The target is a DUF4440 domain-containing protein from Actinacidiphila, possibly a single domain of it: MGMDQVALEAALHDAEQRLQAAVRAGDAQELDRLLDDRVIYTGPDGSTMTKEEDLGAHRSRALAVEVFDQQDLHVTVVDSTGITRVLARLEGTAGGHPFKARLRYTRTWIHADGSWRVLAAHASAVPDLG

The starting binder is a 115-residue nanobody: QVQLQESGGGLVQPGGSLRLSCAASGSPVSKYAMGWYRQPPGKQREWVATINSDGSTYYADSVKGRFAISRDNAKNTVYLQMNDLKPEDTAVYYCNAFNIWRRSWGQGTQVTVSS

Co-folded model of the target and the binder:
């Protein structure tokens, strides 16, 4: 791997950590910077959200994530495309109700204008081991 | 799971009022963050208002002071009272039910604000 590849991978790792921190803080302004305007998020039930819908969930406190505990992370960069695959345990409130969840995220990122932005994301539910 | 059906849209002059209803079935509205979103012509769907299960309400800046969201748990219905309507409020309005596992949308109701 060349130095450009290593630098891009490190920057993507940092971008993923910034995203998780923004989610924990409910920081819609930072989320706005990290999400490409074209982003589509697909949730565990197969439903989708656009960028404005996702930001709406944070702004309205319909989703408030208090714990985002990364348990695994894989980063891949191919040219200007990045993929983060994250296993995480989440806790917080959704719709005012406490929740605990274990989710596997796959996020596709694009590098443009010196930064990484999320272009697509999908979350799958991971059952707890009994 | 929860199915949502909006009603109450229509044509109204600027400065007028409309009340939208979102009837839910299959699950109580009290289990979700209930919201209204709108899709103006040629734009992405944007958030308008939310009522959480604890009764707290939140509004987009563009509608604060003009719109009011409310919920009637006995009727399993959410409402959006829209006052002082402006041409910019023209959109298809969608009801939404949200939690960490599920996101459900209604089919939408058209609101047109025109002279």

The site spans the target's helical stretch from K51 to S60, neighbouring strands bearing M49, L63, H97, F99 and L103, and loops around D45 and G95. The nanobody meets it with all three CDRs and part of its framework. Numbering is sequential along each chain, not by an antibody scheme.

Every structure here, and every gain, loss or tie, is computed rather than measured. Each candidate mutates the best design so far, called the template.

## Candidate 1

S53G, in CDR2, makes predicted binding stronger and enters the template. Serine hydrogen-bonds to target G95 and H97; glycine keeps only the backbone-to-backbone bond with G95. The lost contacts do not explain the gain, but glycine's size and flexibility may ease a close approach.

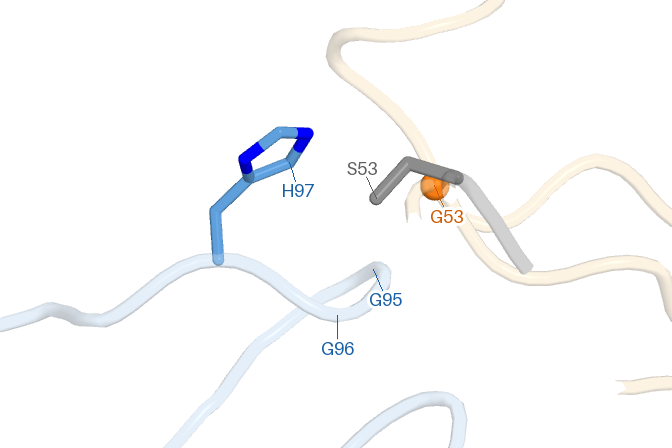
S53G near target G95, G96 and H97, with the old side chain gray, the new orange and the target blue. These views use one predicted model apiece and draw its polar contacts as dashes; the text goes by what most predictions agree on, which may be fewer bonds.

## Candidate 2

With N52D, D54E and Y58F in CDR2 and R102E in CDR3, the modelled interface deteriorates. Binder position 52 loses its hydrogen bond to the backbone of target S60, and the new E102 brings negative charge beside target D45. Either could contribute; position 58 keeps its packing.

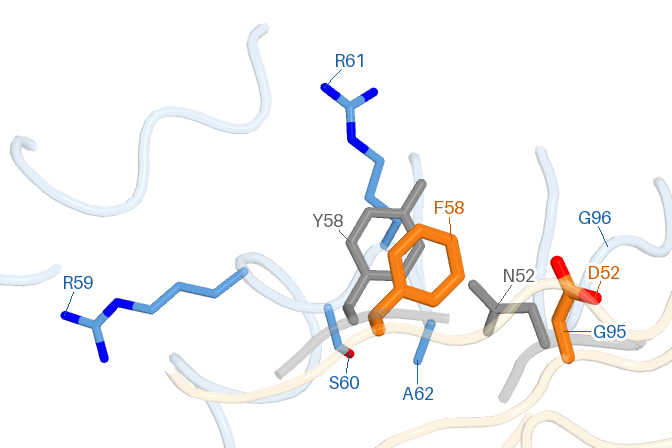
N52D and Y58F near target S60, R61 and G95.

## Candidate 3

W101F, in CDR3, gives weaker predicted binding. Tryptophan covers target A101, L103 and A125. Phenylalanine gains P44 and a backbone bond to D45 but loses L103, suggesting that the smaller ring fills this hydrophobic patch less well in this loop.

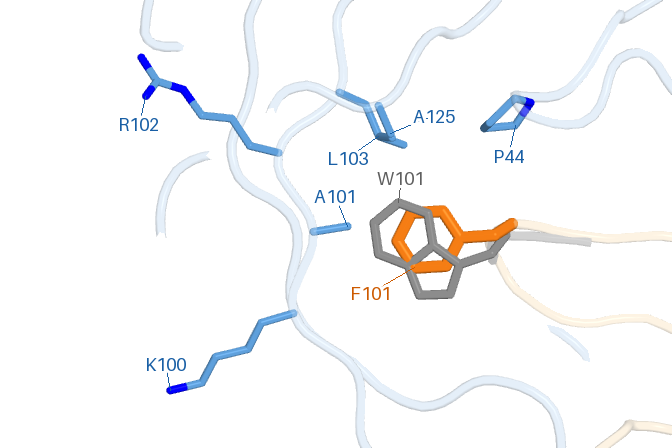
W101F near target P44, A101, L103 and A125.

## Candidate 4

T57L, in CDR2, leaves predicted binding about the same and is not retained. Neither side chain makes a lasting contact with the target.

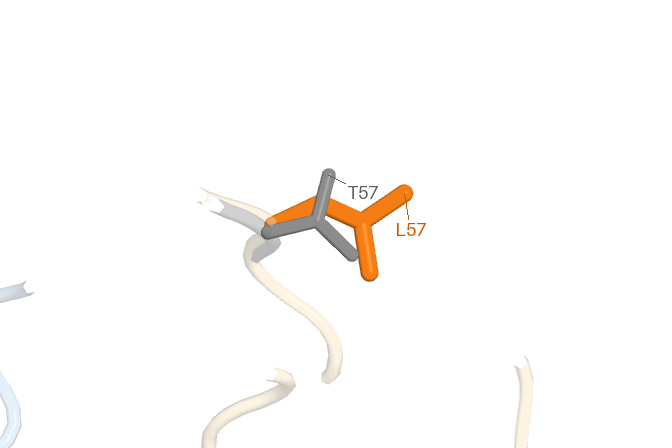
T57L, with no target residue close enough to draw.

## Candidate 5

A33L, N52E, Y58V and W101Y together make the modelled interface deteriorate sharply. The template residues touch target A62, S60, R61 and the L103 patch, so much of the site is affected. No reliable pose emerges, and the cause cannot be assigned.

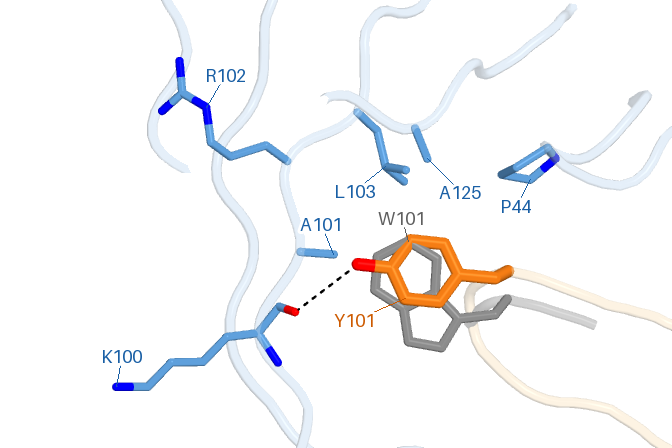
W101Y near target P44, A101, L103 and A125.

## Candidate 6

Predicted binding is far weaker with N52G, F98L, N99H and R103K. In the template, binder F98 lies against target M49, A57, A62 and L63. Losing that ring could be costly, but the complex is too uncertain to trace new contacts.

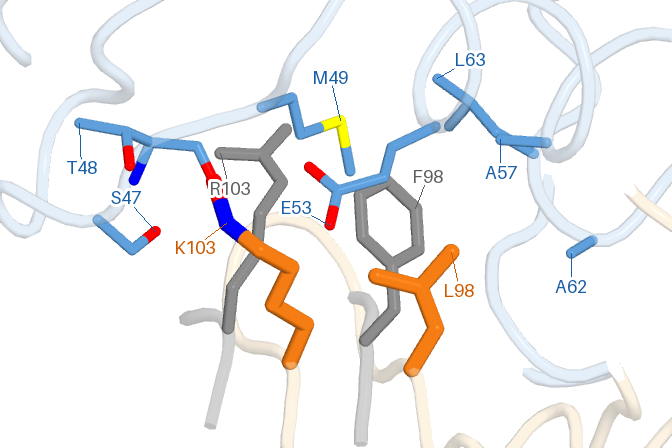
R103K and F98L near target S47, M49, A62 and L63.

## Candidate 7

G53Y makes predicted binding much weaker. The template's glycine bonds backbone to backbone with target G95, whereas tyrosine yields no dependable pose. A bulky ring probably cannot fit where the chains run so close.

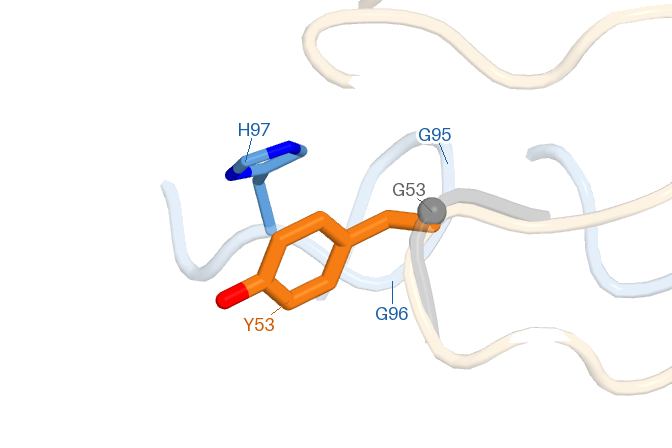
G53Y near target G95, G96 and H97.

## Candidate 8

The modelled interface deteriorates with W101L. Leucine reaches only target P44, giving up A101, L103 and A125. Hydrophobic character alone seems insufficient without a ring's breadth.

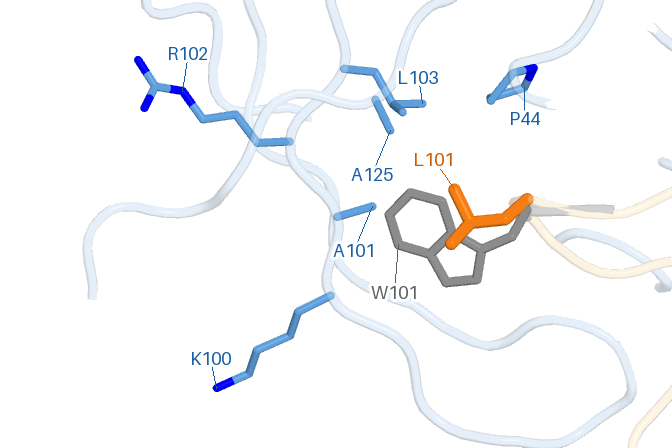
W101L near target P44, A101, L103 and A125.

## Candidate 9

S30A, A33V, Y58S and R102G combine to give weaker predicted binding. Binder V33 adds contact with target A94, S58 trades packing for a bond to the target S60 backbone, and CDR3 gains backbone bonds. Those gains may not repay the loss of binder N52's bond to target S60 and F98's contact with target L63.

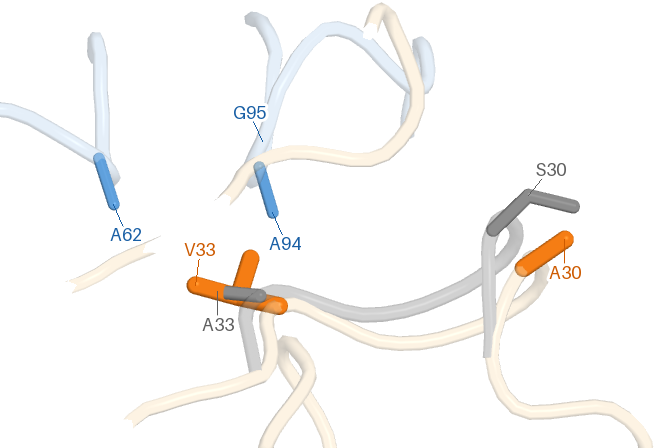
A33V and S30A near target A62, A94 and G95.

## Candidate 10

With S30L, T50Y, G53S and N99K, the modelled interface deteriorates greatly. Tyrosine might crowd target S60, against which binder T50 rests, and serine reverses the earlier gain at position 53. Without a trustworthy pose, their shares remain unknown.

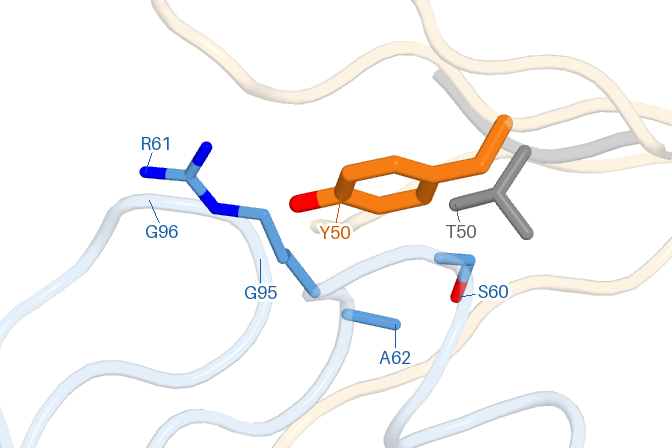
T50Y near target S60, R61 and A62.

## Candidate 11

I100W, in CDR3, leaves predicted binding far weaker. Isoleucine touches target F99 and L103; tryptophan touches F99 and A101. Its neighbour, binder W101, leaves target A101 and A125 for S47 and M49, suggesting that the added bulk displaces it from its patch.

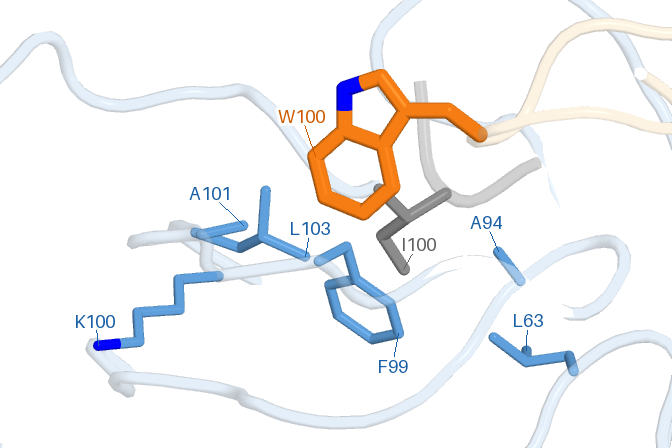
I100W near target F99, A101 and L103.

## Candidate 12

K31T, in CDR1, has essentially no effect on predicted binding, and the template stands. Both residues only graze target H97, so the lysine's charge appears dispensable.

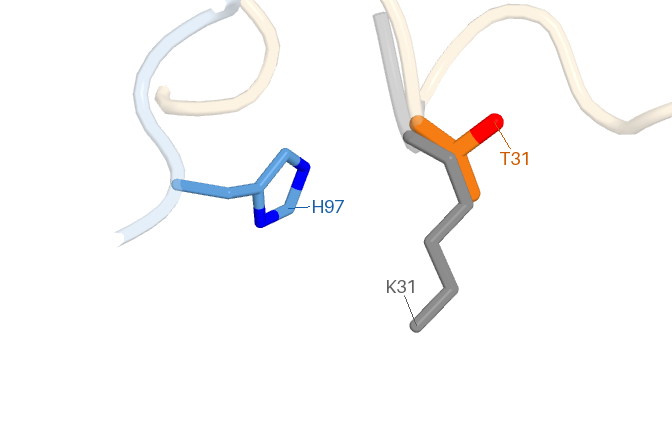
K31T near target H97.

## Candidate 13

I100L, W101F, R102S and R103N improve the modelled interface, and all four CDR3 mutations are carried forward. Binder L100 holds target F99, while F101 touches target P44 and A125. Binder N103 gives up arginine's packing on target Y41 and M49, keeps the backbone bond to D45 and adds a bond to the T48 backbone. W101F alone was unfavorable, so its neighbours apparently offset or alter its effect.

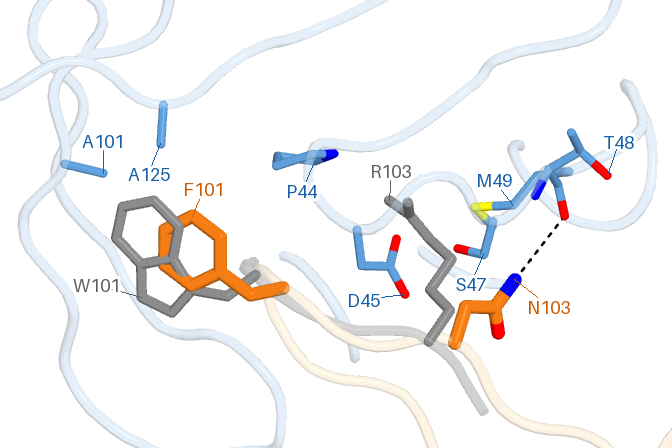
W101F and R103N near target P44, D45, T48 and A125.

## Candidate 14

Predicted binding is stronger with S30T, N52L, Y58N and F98Y, which together form the next template. Binder L52 packs against target R61 and G95, while N58 takes over the bond to the target S60 backbone, a plausible division of labour. Binder T30 and Y98 preserve their predecessors' contacts. Framework Q44 gains a bond to target T50, although binder N103 loses its bond to target T48. No mutation can be credited alone.

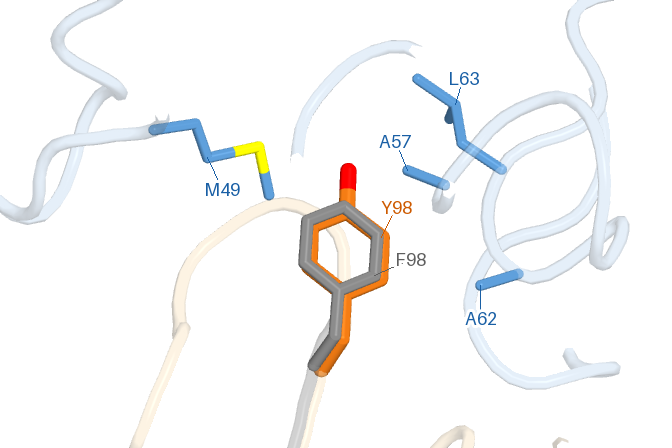
F98Y near target M49, A57, A62 and L63.

## Candidate 15

L52N, G53A, Y98F and L100F make the modelled interface deteriorate. Binder N52 trades packing for a bond to target S60, and A53 touches target H97 but lacks the G95 backbone bond. Binder F100 covers more hydrophobic surface while F101 loses target P44. The lost bond and packing may outweigh the gains.

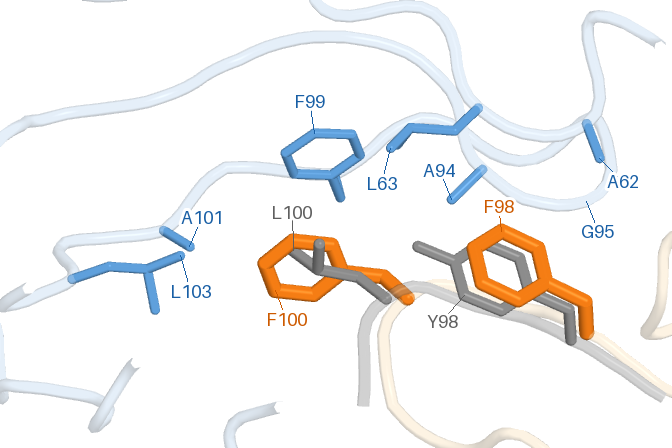
Y98F and L100F near target L63, F99, A101 and L103.

## Candidate 16

T30Q, K31S, Y32N and N103G give much weaker predicted binding. Backbone bonds from binder 30 to target H97 and from binder 103 to target D45 both vanish, as do framework contacts with target T50 and E53. Despite new packing elsewhere, the binder probably sits less securely.

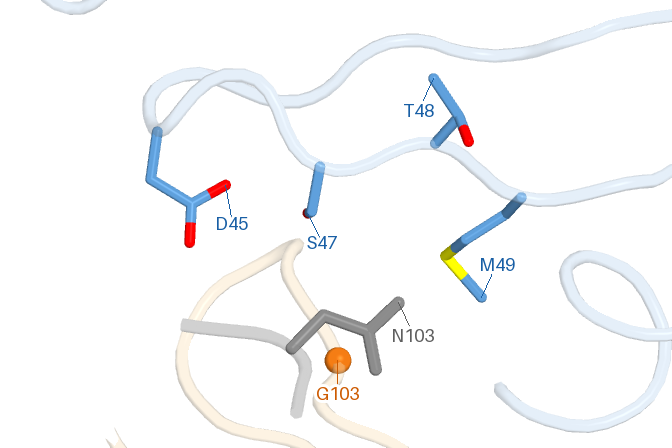
N103G near target D45, S47, T48 and M49.

## Candidate 17

The modelled interface deteriorates markedly with L52D. Aspartate touches target G95 and G96 but abandons R61, forming no salt bridge, and binder Q44 loses its bond to target T50. An unpaired charge is probably costly here, consistent with both earlier acidic variants.

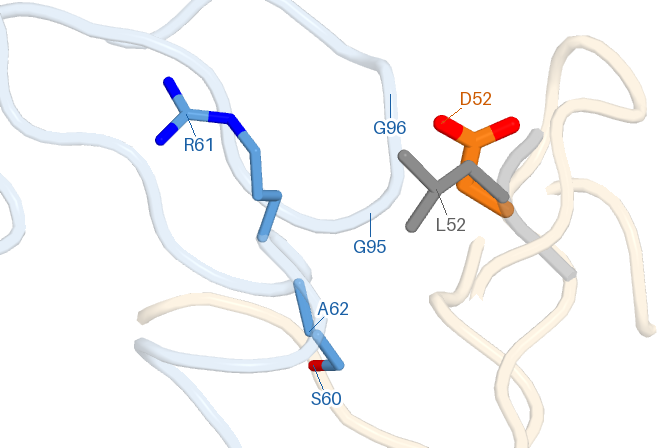
L52D near target R61, G95 and G96.

## Candidate 18

A33F, L52W, N99L and L100Y leave predicted binding far weaker. Three large rings replace smaller residues facing target A62, G95 and F99. Crowding is plausible, but no credible pose is available to confirm it.

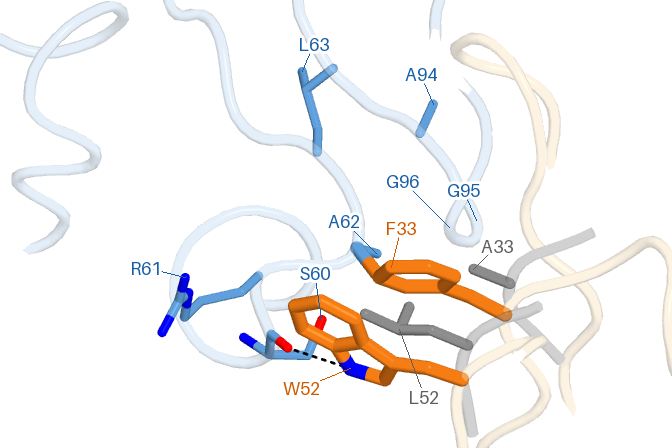
L52W and A33F near target R61, A62 and G95.

## What the target favors

The best design overall is candidate 14, with far stronger predicted binding than the start and a confidently modelled interface. It carries S30T, N52L, S53G, Y58N, F98Y, I100L, W101F, R102S and R103N: QVQLQESGGGLVQPGGSLRLSCAASGSPVTKYAMGWYRQPPGKQREWVATILGDGSTNYADSVKGRFAISRDNAKNTVYLQMNDLKPEDTAVYYCNAYNLFSNSWGQGTQVTVSS

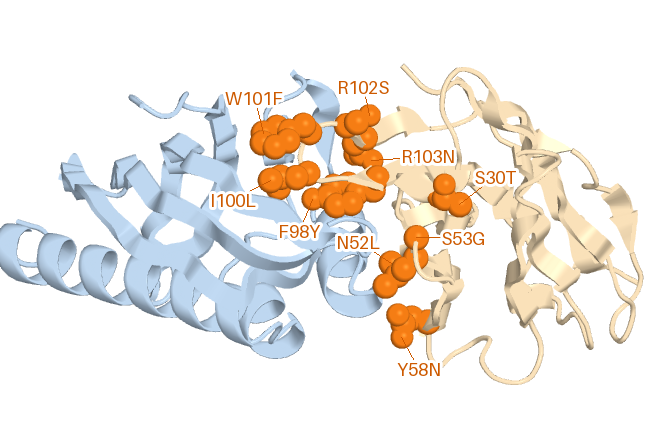
The final complex, with the target pale blue, the binder pale orange and side chains that differ from the start as orange spheres.

In CDR2, the predictions favor glycine at 53 against target G95, the only improvement isolated by a single mutation. They also favor uncharged leucine at 52 paired with asparagine at 58, which bonds to the target S60 backbone, though that evidence comes from a combination.

In CDR3, they favor an aromatic at 98 over target M49, A62 and L63, a medium aliphatic at 100 against target F99, and an aromatic at 101 on the target's P44, A101 and L103 patch. The preferred ring at 101 may depend on its neighbours.

Backbone bonds from binder 30 and 103 to target H97 and D45 appear worth preserving. So do the framework contacts, never mutated here: binder Y37, R45 and W105 around target E53, Q44 at target T50, and W47 along the helix. Binder 31 and 57 tolerated their substitutions.

The predictions disfavor large rings at binder 53 or 100, acids at 52 and leucine at 101. With less certainty, they also argue against bulk at 33 or 50 and negative charge beside target D45.